# Side-chain preferences of a minibinder against a family 2 glycosyltransferase

The starting design is an 84-residue minibinder that pairs its second and third strands with a glycosyltransferase family 2 protein from Eubacteriales. All structures and outcomes described here are computed, and none is measured.

Target sequence: MKPLISVIVPIYKVEKYLAICVDSLLRQSYGNLEVILVDDGSPDECPAICDKYQNKDNRIKVIHKKNGGLSDARNVGLDIAQGEYVAFVDSDDFVDEDYIYKLYNALQQNRTSIAVCGSNMCDSG

Starting binder sequence: VARRFASPSIELADGTLWSALIPRRLRLDPREGERVRIAFIDPDTGEVTRVTATIYLPDDDPDTLYFFDENGNPLAAIRSDDRR

Backbone model:
């Protein structure tokens, strides 16, 4: 049985990258996810993109808030997160298909509380 | 890490930022002098190194949590660099 993992994505002015980021999260081999998209009052197409994803996949949760900075957006996402574990993914990055699985597997196999991976797999295109 | 945010990333001692999977409870209330175990994943090979670390919150820098290995060497820091 795999625990729920919350992935929190703060979003501001990233309309060119957002779909790539969210798609990478939805195609994770680790499927028991909630993906929390926190729209920090983005003035571009990001709010509409977020709503489209929420209608498309029930693992998506969207919060629209007044602009307050990415730290505030992350805390808003964390306040509603239900997962046993959390990860933060920047909205201008994307992750490999097994990214969450590798982190979780490392955690379980090594009986650790935290798993860390370098960011060379997360660079935005 | 204060009530303003949990932690966006773990910053290594060399300033490199890494993606992390963190227990939700740990991020809500930083703890003084707490021992944690960390799995470091090599992004190129997938190999995992396990390290026991102690969280340290210095008296003169309450916004930074420091992680040290069992030999006392610095491993990582979590800073509130996007605090306002």
């Amino acid at each position: 049985m795999k625990p729920l993992i919350s992935v929190i994505v703060p979003i501001y002015k990233v309309e060119k990258y957002l779909a790539i980021c969210v798609d990478s999260l939805l195609r994770q081999s680790y499927g028991n996810l909630e993906v929390i998209l926190v729209d920090d009052g983005s003035p571009d197409e990001c709010p509409a993109i977020c709503d489209k994803y929420q209608n498309k996949d029930n693992r998506i949760k969207v919060i629209h808030k007044k602009n307050g900075g990415l730290s505030d957006a992350r805390n808003v996402g964390l306040d509603i997160a239900q997962g046993e574990y959390v990860a933060f993914v920047d909205s201008d990055d994307f992750v490999d298909e097994d990214y969450i699985y590798k982190l979780y597997n490392a955690l379980q196999q090594n009986r650790t509380s935290i798993a860390v991976c370098g960011s060379n797999m997360c660079d935005s295109g | 890490v204060a009530r303003r945010f949990a932690s966006p990333s773990i910053e290594l001692a060399d300033g490199t930022l890494w993606s992390a999977l963190i227990p939700r409870r740990l991020r809500l209330d930083p703890r003084e002098g707490e021992r944690v175990r960390i799995a470091f994943i090599d992004p190129d090979t997938g190999e995992v190194t396990r390290v026991t670390a102690t969280i340290y919150l210095p008296d003169d820098d309450p916004d930074t949590l420091y992680f040290f290995d069992e030999n006392g060497n610095p491993l990582a820091a979590i800073r509130s660099d996007d605090r306002r």

Both binder strands make backbone hydrogen bonds to the target segment from Ser113 to Cys117. Binder Trp18 and Ile41 add nonpolar packing along this segment, while Arg24, in the binder's first helix, meets the target around Ala81 and Val86.

## The paired strands and the adjoining helix

The first variant combines L21Q and A39S, and the predicted call is enhanced binding. On the binder's second strand, Gln21 keeps the leucine's contacts with target Ile5, Tyr85 and Leu103 but gives up Tyr104 and Leu107. On the third, Ser39 packs as the alanine did and adds hydrogen bonds to target Thr112 and the backbone of Ala106. The new hydroxyl is a plausible source of the gain, although neither substitution is tested alone. Both are carried forward.

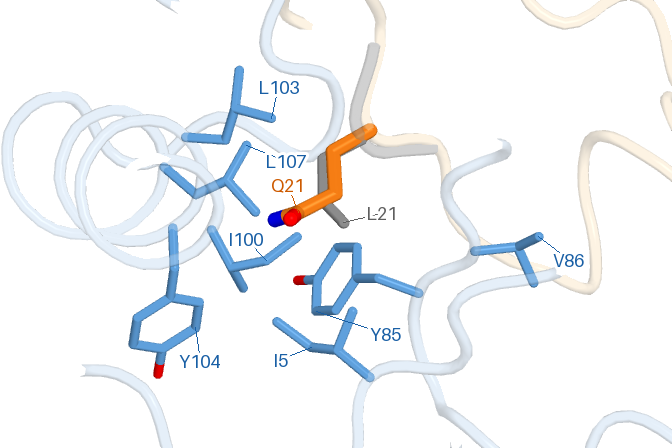
L21Q near target Ile5, Tyr85 and Leu103, with the old side chain in gray, the new one in orange and target residues in blue. Throughout, dashed lines are the polar contacts of just the one model drawn; the text goes by what most predictions agree on, which may be fewer bonds.

For R27L, the model indicates improved binding. Leu27, in the binder's helix, rests on target Leu78, Val86 and Phe88, just as the arginine did. This patch is nonpolar, so leucine probably suits it by covering it without bringing a charge along. The variant becomes the best design so far.

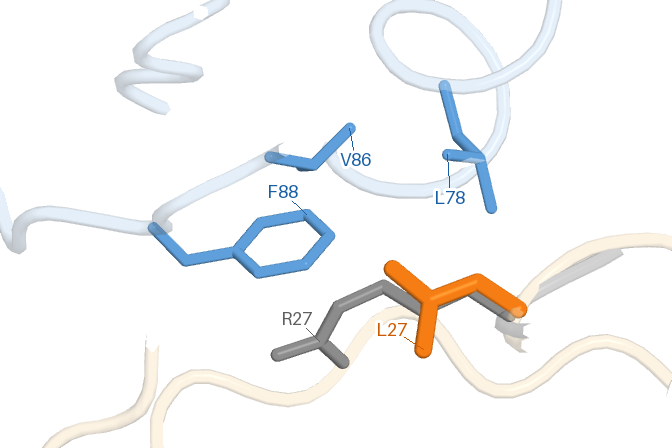
R27L beside target Leu78, Val86 and Phe88.

With L28A present, the binder's hold on the target is expected to stay about the same. Leu28, next along the helix, touches target Leu78, whereas alanine makes no lasting contact. That packing appears dispensable, and the substitution is not adopted.

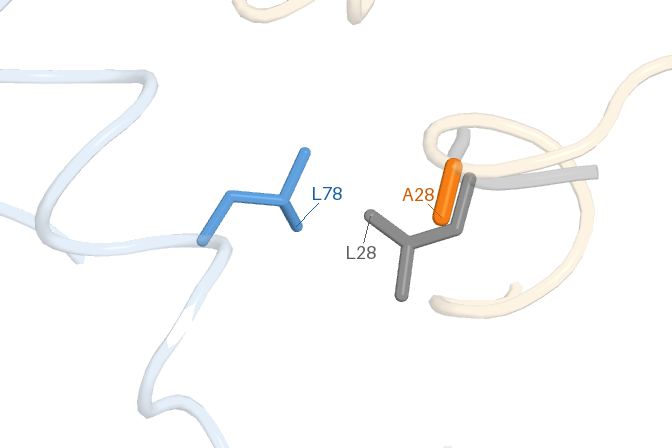
L28A beside target Leu78.

Applied to the best design so far, F67T with D82E is predicted to disfavor binding. Threonine on the binder's fifth strand loses the contact Phe67 made with target Ile114. In a binder loop, Asp82 formed a salt bridge with target Arg74 and a hydrogen bond to the backbone of Ser71, but the longer glutamate only grazes Ser71. Either loss could be responsible, and neither substitution is kept.

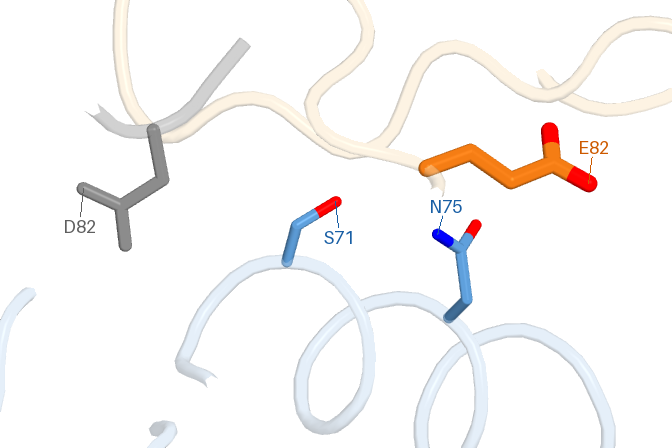
D82E near target Ser71 and Asn75, with the old binder superposed on the new pose.

Under S19P and F40N together, the modelled interaction is disfavored. Proline at binder position 19 retains the backbone bond to target Cys117 but lacks the hydroxyl that bonded to Tyr99, and it generally fits strands poorly. Asn40 still meets target Val116, though with a polar amide in place of an aromatic ring. The two effects cannot be separated, and both substitutions are dropped.

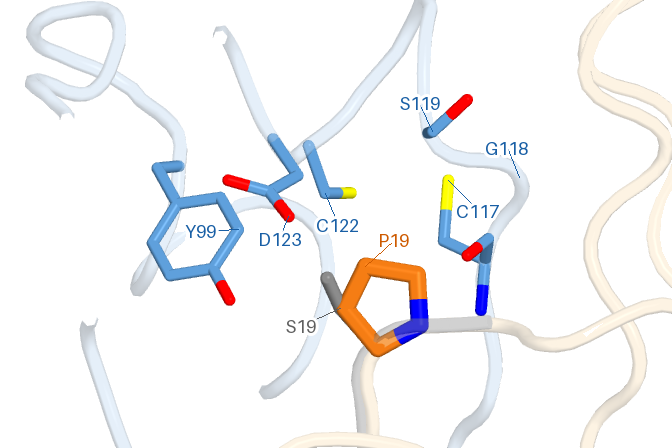
S19P near target Tyr99, Cys117 and Gly118.

Next come L17F and R24E, for which the prediction is sharply reduced binding, with no reliable placement of the binder. Leu17, on the second strand, only brushed target Ser119. Arg24 lay against target Ala81, Gln82 and Val86 and hydrogen-bonded to the backbone of Gly83. Glutamate cannot donate such a bond, which makes it the likelier cause, but the phenylalanine is not cleared. The pair is set aside.

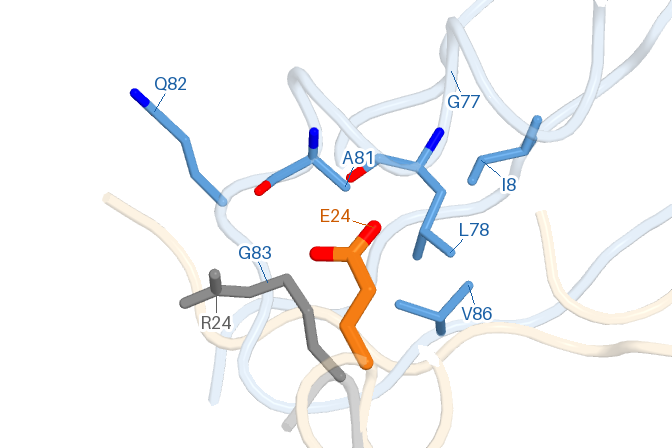
R24E near target Ala81, Gln82, Gly83 and Val86, with the variant superposed on the earlier design's pose.

For A6L with Q21R, the model indicates severely impaired binding and again finds no dependable arrangement. Binder Ala6 sat in a loop against target Arg74, Asn75, Leu78 and Phe88, where leucine may not fit. Arginine at position 21 would bring a long, charged side chain into largely nonpolar surroundings. Either could disrupt the complex, and neither is retained.

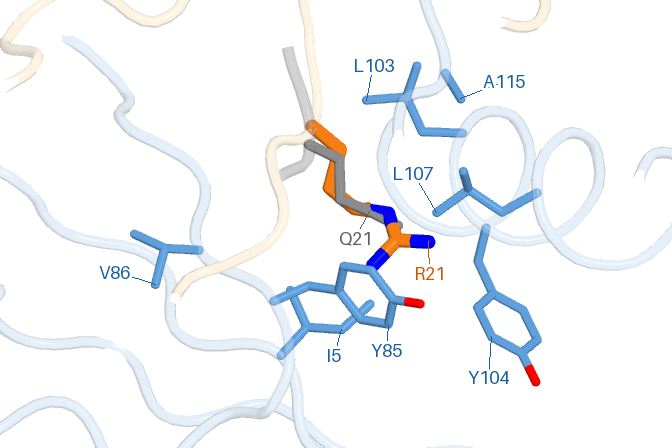
Q21R near target Ile5, Tyr85 and Leu103.

With Q21W alone, the binder's hold is expected to loosen greatly. Tryptophan keeps the contacts with target Ile5 and Leu103 and reaches Ala87, Ile100 and Tyr104, but leaves Tyr85. Nearby, binder Ser19 loses its bond to target Tyr99, and binder Ile22 comes away from target Ile114. The large ring seems to unsettle the strand despite touching more of the target, so glutamine stays.

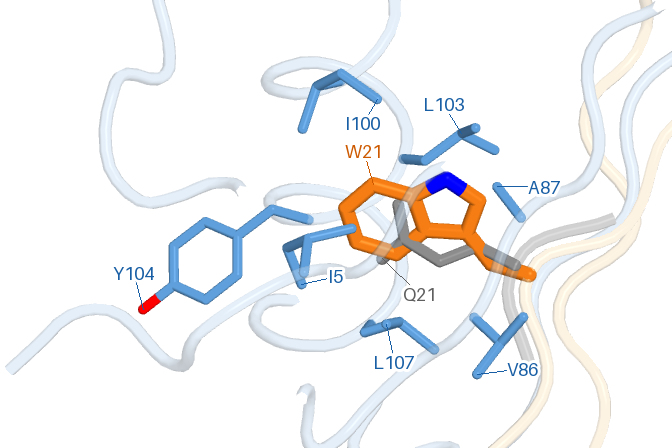
Q21W among target Ile5, Ala87, Ile100, Leu103 and Tyr104.

## The surfaces around target Leu78 and Ile114

Introduced into the best design so far, L28F is predicted to be roughly neutral for binding. Phenylalanine lies against target Leu78 as leucine does and finds no additional partner. Extra bulk apparently offers nothing here, and Leu28 remains.

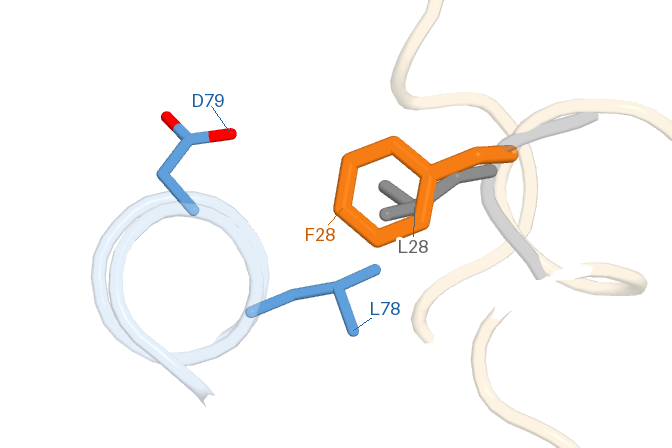
L28F beside target Leu78 and Asp79.

Under L27R and I38T, the modelled interaction is strongly disfavored, and no convincing complex forms. Arginine replaces the leucine on the target's Leu78 patch, while threonine puts a hydroxyl where Ile38, on the binder's third strand, packed against target Ile114 and Val116. This variant differs only by I38T from the first variant, which docked with Arg27. That suggests the threonine contributes to the loss, and both substitutions are discarded.

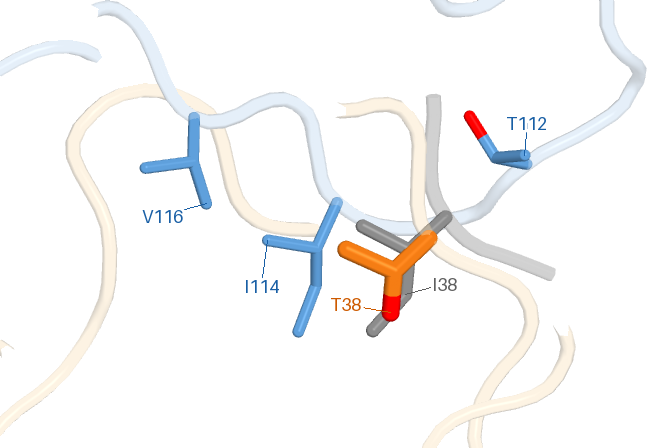
I38T near target Thr112, Ile114 and Val116.

For A6G, the predicted call is enhanced binding. The binder loop gives up the alanine's packing against target Arg74, Asn75, Leu78 and Phe88, and its backbone now hydrogen-bonds to Asn75. Glycine may let the loop approach more closely or adopt a shape that alanine discourages. This variant is the new best design so far.

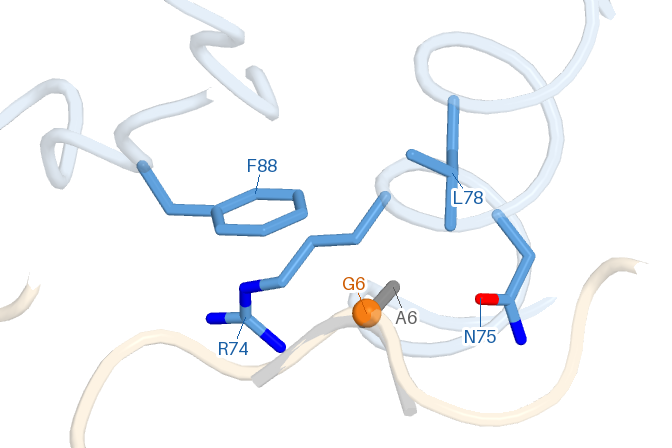
A6G near target Arg74, Asn75, Leu78 and Phe88.

With L27K, the model reports badly impaired binding and cannot place the binder with confidence. Lysine would set a charge against target Leu78, Val86 and Phe88, where leucine packed. Arginine was accommodated here earlier, however, so charge alone does not explain the size of the loss. Leu27 is kept.

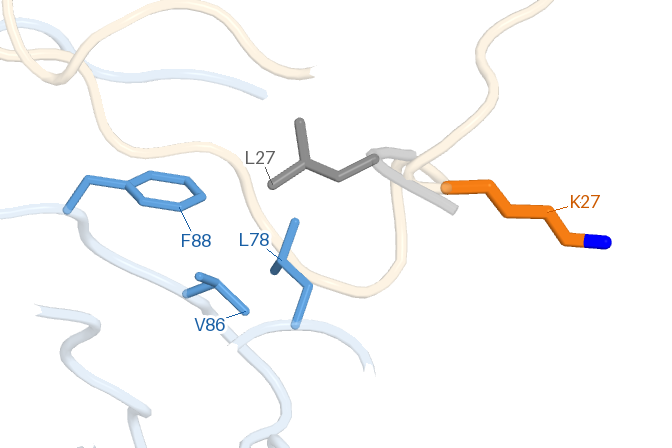
L27K beside target Leu78, Val86 and Phe88.

When F5P is present, the binder's hold is expected to loosen. Binder Phe5 scarcely reached target Asn75, and proline makes similarly faint contact with Ser71. More telling is that neighboring Gly6 loses its backbone bond to Asn75. Proline probably restricts the loop shape this bond requires, and it is not adopted.

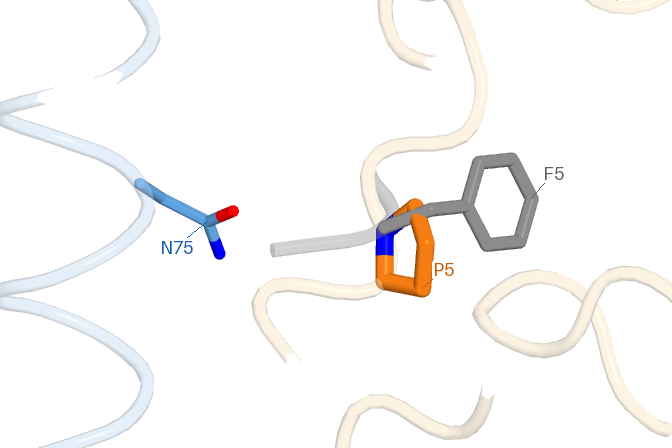
F5P near target Asn75.

## The third strand, the helix and the neighboring loop

Applied to the best design so far, S39D is predicted to disfavor binding strongly. Aspartate preserves the strand's backbone pairing but loses the serine's hydrogen bonds to target Ala106 and Thr112, along with its packing on Thr112 and Ala115. Binder Arg37 also loses its bond to the backbone of target Arg111. A site that accepts alanine and serine seems too confined for a carboxylate, so Ser39 stays.

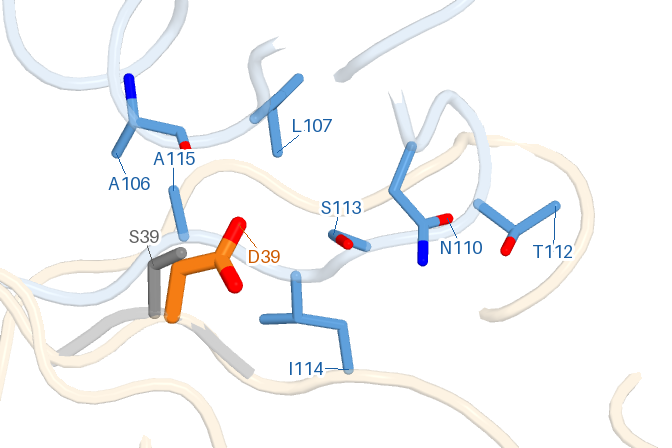
S39D near target Ala106, Thr112 and Ala115.

Under L28I, the modelled interaction is essentially unaffected. Isoleucine maintains the contact with target Leu78, while binder Arg24 trades its bond to the backbone of target Gly83 for bonds to the backbones of Leu78, Asp79 and Ala81. The rearrangement brings no evident benefit, and leucine is retained.

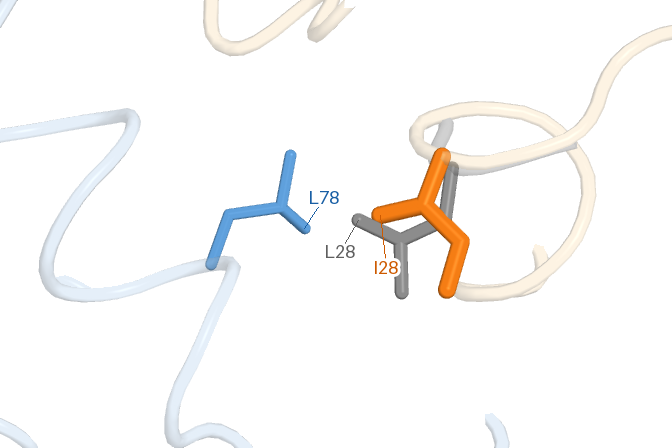
L28I beside target Leu78.

For F40M together with P43N, the prediction is enhanced binding. Met40 packs against target Val116 as phenylalanine did. In the loop after the binder's third strand, Pro43 could only rest against target Gly118 and Asn120, whereas asparagine hydrogen-bonds to Asn120 and the backbone of Gly118 and also touches Met121. These bonds offer a reasonable explanation, but a contribution from methionine cannot be excluded. Both substitutions are carried forward.

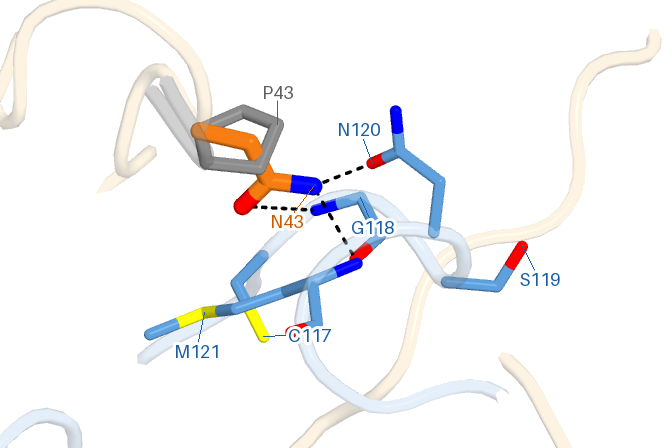
P43N near target Gly118, Asn120 and Met121.

## What the target asks of a binder

The best design overall carries A6G, L21Q, R27L, A39S, F40M and P43N. It is predicted to bind far better than the starting design, with a confidently modelled interface.

Final binder sequence: VARRFGSPSIELADGTLWSAQIPRRLLLDPREGERVRISMIDNDTGEVTRVTATIYLPDDDPDTLYFFDENGNPLAAIRSDDRR

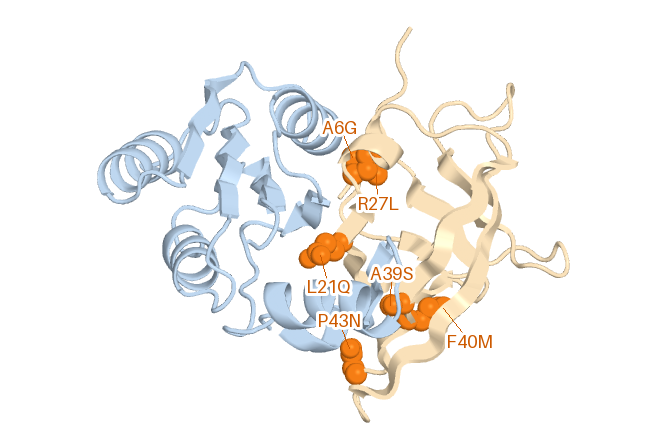
The whole final complex, with the target in pale blue, the binder in pale orange and side chains that differ from the start as orange spheres.

The predictions favor a binder that pairs its second and third strands with target Ser113 to Cys117 and covers that segment with nonpolar side chains, including Trp18, Ile38, Met40, Ile41 and Phe67. Binder position 27 does best with leucine against target Leu78, Val86 and Phe88, whereas position 28 accepts every nonpolar residue tried. Position 21 accommodates glutamine or leucine, and position 6 prefers glycine, whose backbone reaches target Asn75. The favored designs also place hydrogen-bond donors beside the target's backbone, through Arg24, the small Ser39 and Asn43, although their individual contributions are not isolated.

The clearest substitutions to avoid, according to the predictions, are tryptophan at binder position 21, lysine at 27, aspartate at 39 and proline at 5. Threonine at 38 and glutamate at 24 are also suspect, on less direct evidence from paired substitutions.